Minibinder substitutions against a MobA-like NTP transferase domain

The target is a MobA-like NTP transferase domain-containing protein from Endozoicomonas. Its site consists of two short helical stretches, neighbouring loops and a strand residue. The binder is a 65-residue design with two helices.

Target sequence: MSADLTKPVDCLITAAGLSSRMGRWKMMLPFSNRELNRESNREQDGSETILDCSIANALCFCQRVILVTGYRGEEIHSRYENHPRIKLVHNRSYSLGLFSSIQTGISHCETDYLFITHGDMPLIPPTVFSELWRQRDFDTLFPVVSTVDEQPGHPVLLHRSAFEAVLNAPSHSRMRSLLLAGPHRYISVGTDAIHQDIDTPERYQQLQLA

Starting binder: MPARTVEEAIRQSEENLERFRREGEEEFENPDPSLTPEQAAENRAVYELMSEFAQAWLDAFKARQ

Predicted starting complex, target first:
Amino acid sequence: MSADLTKPVDCLITAAGLSSRMGRWKMMLPFSNRELNRESNREQDGSETILDCSIANALCFCQRVILVTGYRGEEIHSRYENHPRIKLVHNRSYSLGLFSSIQTGISHCETDYLFITHGDMPLIPPTVFSELWRQRDFDTLFPVVSTVDEQPGHPVLLHRSAFEAVLNAPSHSRMRSLLLAGPHRYISVGTDAIHQDIDTPERYQQLQLA
Amino acid sequence: MPARTVEEAIRQSEENLERFRREGEEEFENPDPSLTPEQAAENRAVYELMSEFAQAWLDAFKARQ
């Protein structure tokens, strides 16, 4: 049923980093997004992780996920190796930083458009993906809570015409700085979930009880 | 800044490259007197990076033509 409603767009999810600010590796920490699970009428067995949630949210809309791994990537590959809608890609150069992981994953995109987001953002609702998709065009699209306060969040939507700019930029670049230097628009999505990452133990505890 | 077409995106990228190069040269020749030499060097590095980004975008759009 939901597979017939997915769109011809890949989603690149980065999960290659060290989790330094958490003090421990966060991708496989237990997590359940109770609000989105209720809305999708899905039951969970309590084994869901932060990364599982981030992937599931993208797969509600996108045809597949390109999951870029690095630090402790073998554990991630073992968890998802049999998933038919996840393309696993290992970034051997993950120590160069986040942008190198984006460059590694982008060459595996098979669609005219690409969402880019992070594995530690498990609260992004499918409606953010659908609103960006509705507005899709040549321009790179950044979600913002409102156009009055233009603070870009995630996911970002790229047209394929931007891929070479990403691939040609230095591997230590910042994706946001590069993409803001090209054609882009801000799209009001009306939720601060586009900024909600799990980057500290305090944030993890807060979001577990919500 | 949005662009409607590849040709418009190319023009924007060329204008950005010229602007950042010109502004970087002006910053070097007429630095803000309130800046330390270290701060002025940081400003020049920003203009160089923005020029690199404009070139990357220009190359990407020309390759798609």

All structures and effects described here come from computation, not from experiment. Each trial is made on, and compared with, the best design so far, called the template. Residues numbered up to 65 are the binder's, and higher numbers are the target's.

Trial 1. R4K+W57F greatly improves predicted binding. In helix 2, W57 lies against the target's A162, A165 and L179 to P183, and hydrogen-bonds to the L178 backbone. F57 gives up that bond but covers the same patch and packs against L178, so a smaller, wholly nonpolar ring may suit this surface. In the N-terminal loop, R4 has no steady contact, while K4 grazes D137 and F138. Neither substitution can be credited alone, and both enter the template.

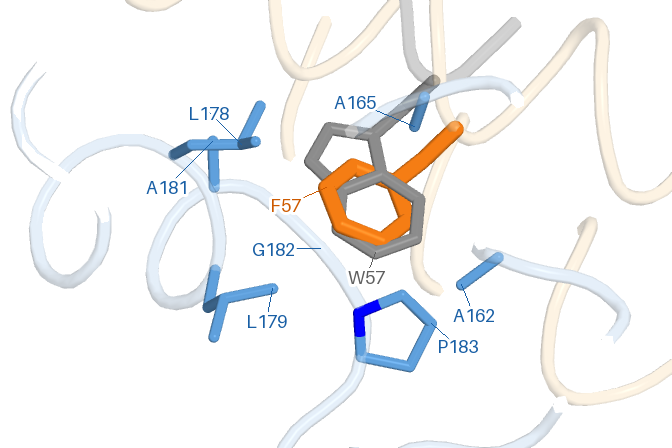
W57F beside target A162, A165, L178 and P183, with the old side chain gray, the new one orange and target residues blue. Only one of the repeated predictions is pictured each time, with dashes for its possible hydrogen bonds; a bond that most other predictions lack is treated as absent in the text.

Trial 2. With F61L, the modelled interface deteriorates sharply. F61, one helical turn beyond F57, rests against the target's F138, S161 and P183, whereas the leucine variant has no reliable pose. Leucine is also hydrophobic, so the loss probably reflects the size or flat face of the ring. F61 stays.

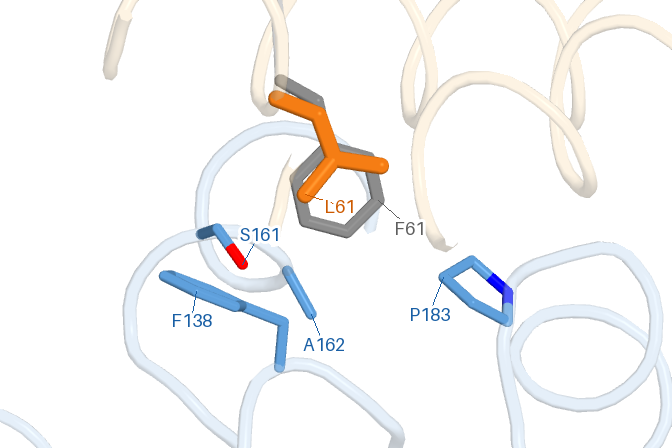
F61L with target F138, S161, A162 and P183.

Trial 3. F57L+F61W strongly reduces predicted binding. The two phenylalanines share the target's P183, and this variant shrinks one while enlarging the other. It cannot be placed with confidence, so it is unclear whether lost packing at 57 or extra bulk at 61 is responsible. The template is kept.

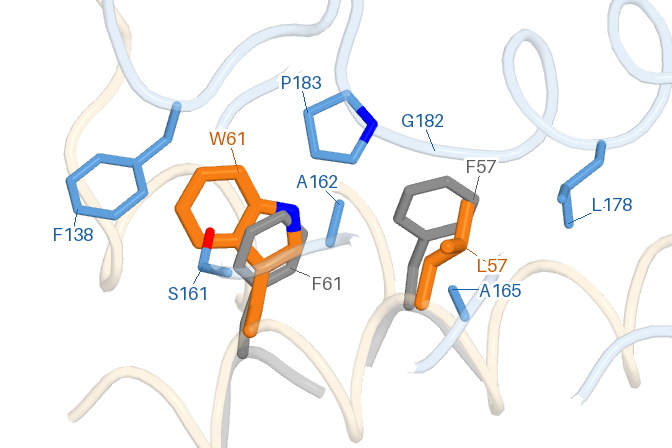
F57L+F61W laid onto the template's pose, with target F138, A162, L178 and P183.

Trial 4. Predicted binding is improved by R44A+A56L. Both positions lie in helix 2, but 44 makes no steady target contact as either residue. A56 reaches only the target's A165, while L56 extends to N168 and A169. The binder's A60 also gains E164, although M50 loses S177. The wider coverage by leucine is the likelier cause, but it is not tested alone. Both substitutions are carried forward.

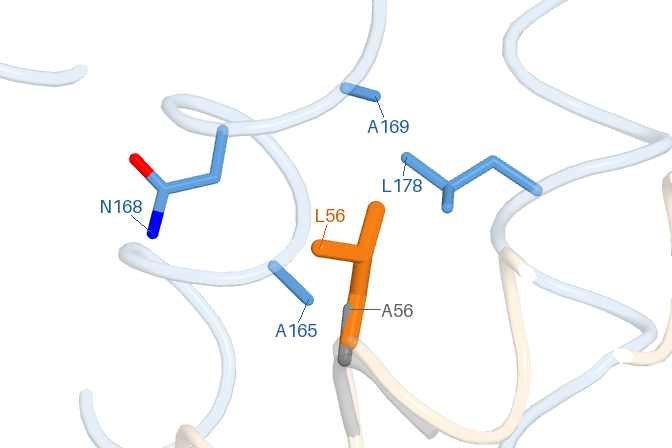
A56L with target A165, N168, A169 and L178.

Trial 5. N16L+L56I reduces predicted binding. N16, in helix 1, hydrogen-bonds to the backbone of the target's A181. Leucine cannot make that bond and sits against G182 instead. I56 keeps A165 and N168 but loses A169, perhaps because it branches closer to the backbone. Either loss could account for the result, and neither substitution is kept.

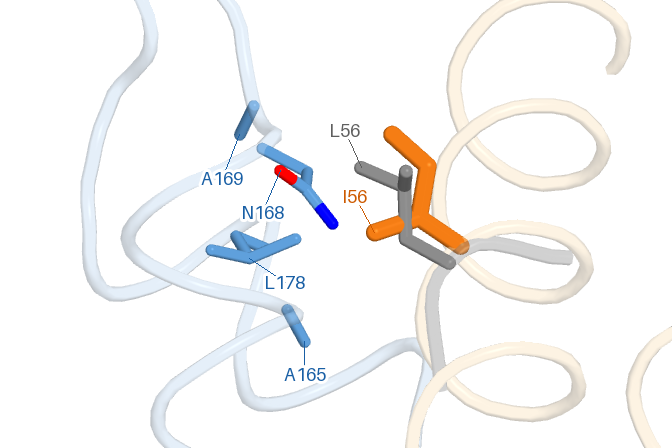
L56I with target A165, N168, A169 and L178.

Trial 6. After F53V, the modelled interface deteriorates markedly. F53, in helix 2, spans the target's S173, S177, L178 and A181. With valine, no dependable binding position is found. A short, branched side chain presumably cannot fill the space the ring occupies, and F53 remains.

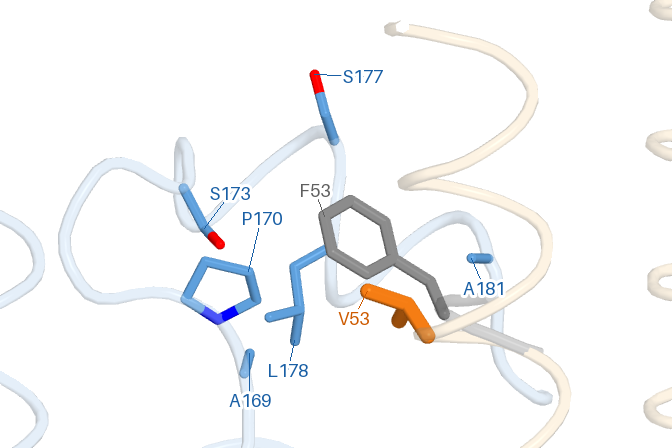
F53V with target S173, S177, L178 and A181.

Trial 7. L56A+F57W, which restores the starting residues at both positions, greatly reduces predicted binding. A56 only brushes the target's A165 and no longer reaches N168 or A169. W57 covers the same residues as F57 and regains the hydrogen bond to the L178 backbone, but that bond does not rescue the pair. This agrees with trials 1 and 4 without separating the two positions. The template retains L56 and F57.

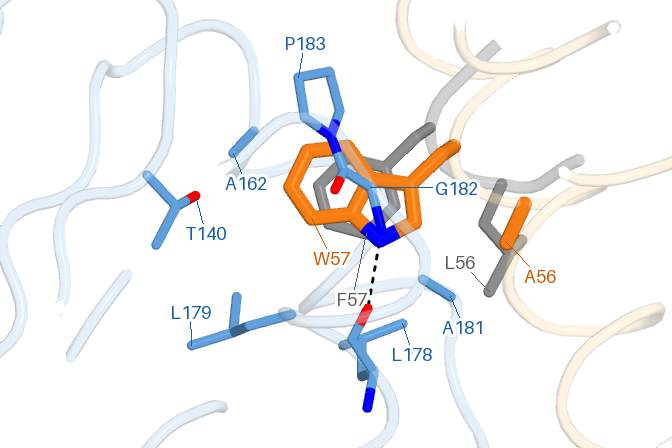
F57W, made together with L56A, near target A162, L178, L179 and P183.

Trial 8. With R64Y, the modelled interface improves. R64, near the end of helix 2, contacts only the target's S161. Y64 keeps that contact and adds F138 and H159, while the binder's A60 picks up A165. A rigid ring plausibly fits these aromatic neighbours better than a flexible, charged chain. The gain belongs to this single substitution, which joins the template.

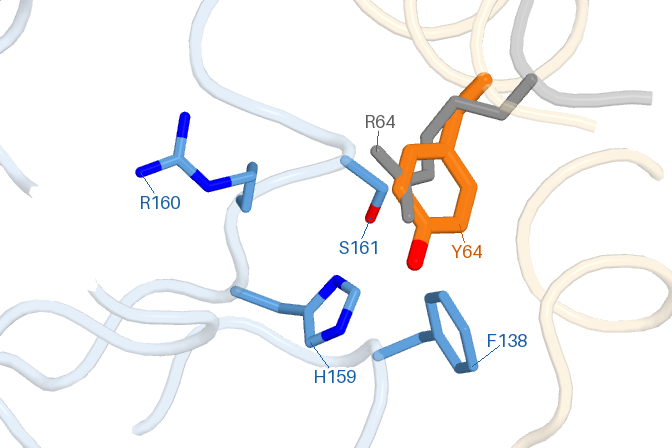
R64Y with target F138, H159, R160 and S161.

Trial 9. Predicted binding is much reduced by F53L+Y64H. L53 holds on to the target's L178 but loses S173, S177 and A181. H64 keeps F138 and S161 but loses H159. The binder's F61 gains F138, which does not make up the difference. Both smaller side chains cover less of the target, so either may contribute, and both are discarded.

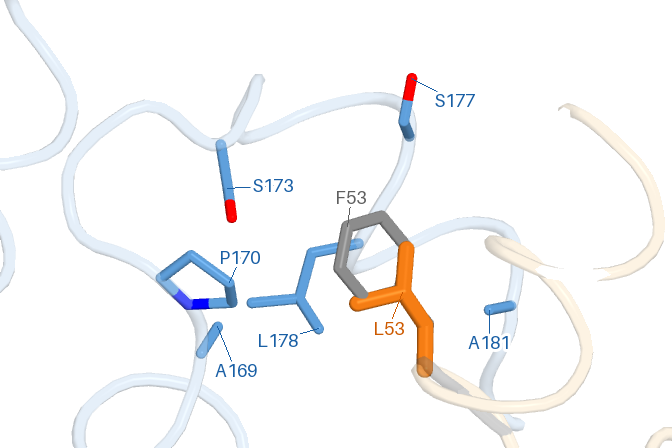
F53L with target S173, S177, L178 and A181.

Trial 10. F53V, now on the template containing Y64, again strongly reduces predicted binding. This time there is a pose to inspect, in which V53 touches the target's L178 and A181 but not S173 or S177. Leucine misses the same serines in trial 9, suggesting that this position needs the reach of phenylalanine. F53 is retained.

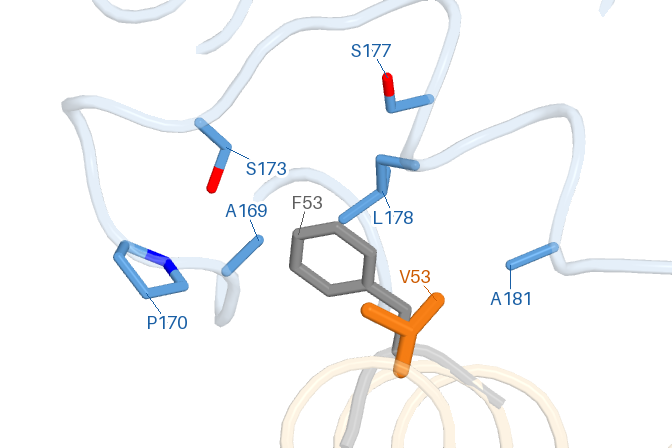
F53V near target S173, S177, L178 and A181.

Trial 11. With A9I+F57V, the modelled interface deteriorates severely. A9, in helix 1, only skims the target's F138 and P183, while F57 fills the middle of the site. The variant yields no trustworthy pose. Removing the central ring is a plausible cause, as in trial 3, but crowding by isoleucine cannot be excluded. The template stands.

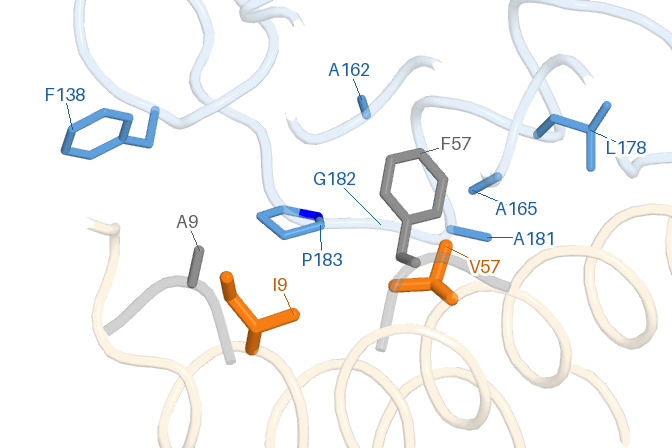
F57V and A9I with target F138, A162, L178 and P183.

Trial 12. F61L+Y64F reduces predicted binding. F64 makes the same contacts as tyrosine, with the target's F138, H159 and S161. L61 keeps S161 and P183 but loses A162. Elsewhere in the binder, K4 loses P183 and F57 loses A181, while A9 gains P183. Together with trial 2, this points to F61L, though a role for the tyrosine hydroxyl remains possible. Neither substitution is adopted.

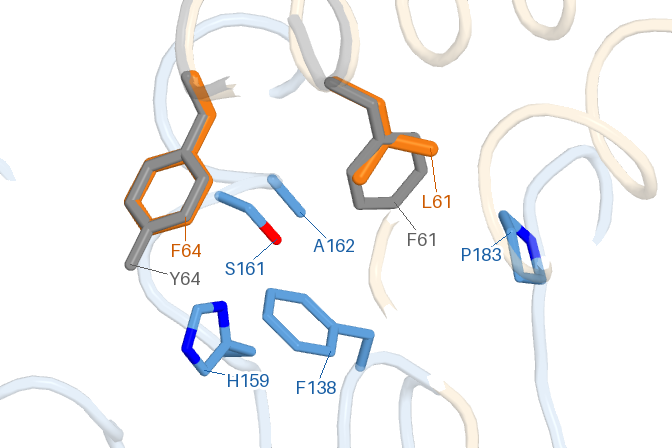
Y64F and F61L with target F138, H159, S161, A162 and P183.

Trial 13. Predicted binding is greatly reduced with V6T+A54W. V6, in helix 1, lies against the target's F138, and A54, in helix 2, is only just in contact with A181. Threonine adds a hydroxyl at a hydrophobic contact, and tryptophan adds bulk where there may be little room. With no reliable pose, both explanations remain conjecture. V6 and A54 stay.

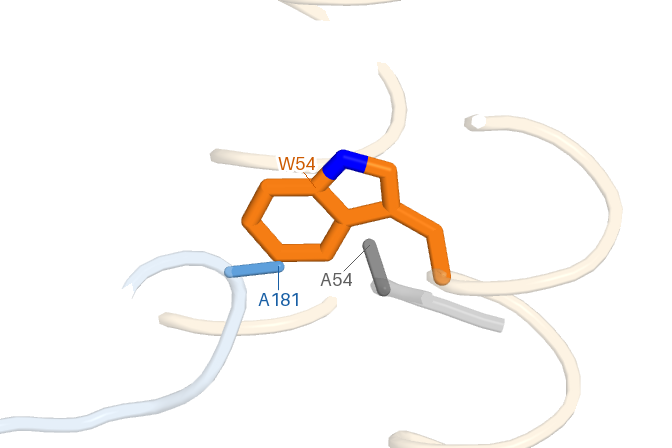
A54W laid onto the template's pose, beside target A181.

Trial 14. A54K+F61M makes the modelled interface deteriorate substantially. K54 contacts the target's A181 more fully than alanine does, but M61 keeps only P183, losing S161 and A162. The binder's Y64 gains R160, while K4 loses D139 and D137, including its backbone hydrogen bond. Flexible methionine may be a poor stand-in for the ring, although K54 could also contribute. The template is unchanged.

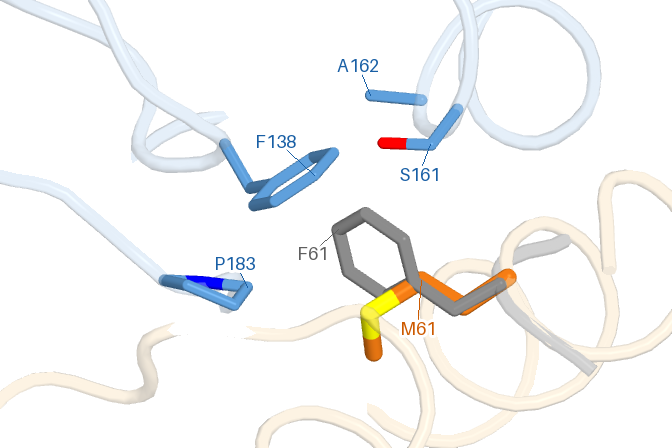
F61M with target F138, S161, A162 and P183.

Trial 15. Q12P+F61A sharply reduces predicted binding. P12 touches the target's P183 as glutamine does, but proline may distort helix 1. A61 loses A162 and P183 and scarcely reaches S161. K4 again lets go of D137 and D139, and new contacts from the binder's A9 to F138 and Y64 to R160 do not compensate. Both substitutions are plausible causes, and neither is kept.

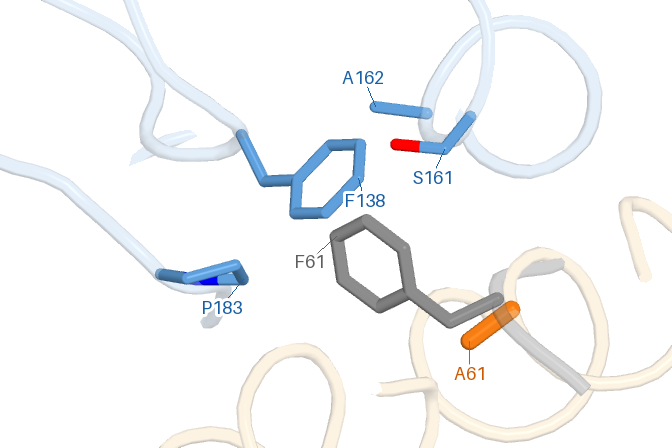
F61A near target F138, S161, A162 and P183.

The best design overall is the template from trial 8, carrying R4K+R44A+A56L+W57F+R64Y. Its predicted binding is greatly improved over the start, and its interface is modelled with confidence.

Final binder: MPAKTVEEAIRQSEENLERFRREGEEEFENPDPSLTPEQAAENAAVYELMSEFAQLFLDAFKAYQ

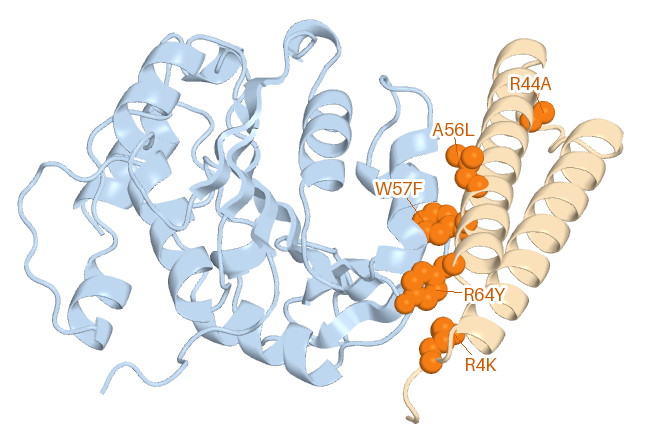
The final complex, with the target pale blue, the binder pale orange and side chains that differ from the start as orange spheres.

For this target, the predictions favor a row of large, mainly aromatic side chains along binder helix 2. F53 spans the target's S173, S177, L178 and A181, F57 covers the nonpolar centre from A162 to P183, and F61 meets S161, A162 and P183. Beside them, leucine at 56 reaches A165, N168 and A169, and tyrosine at 64 lies against F138, H159 and S161. Single substitutions support F53, F61 and Y64, while the evidence for L56 and F57 comes from pairs.

The binder's N-terminal part supplies supporting contacts, none tested in isolation. In the final model, K4 forms a salt bridge with the target's D139 and a backbone hydrogen bond to D137, V6 rests on F138, and N16 hydrogen-bonds to the A181 backbone.

The predictions argue against aliphatic replacements at 53, 57 and 61, even hydrophobic ones. More tentatively, they disfavor tryptophan at 57 or 61, large residues at 54, alanine or isoleucine at 56, histidine at 64 and proline within helix 1.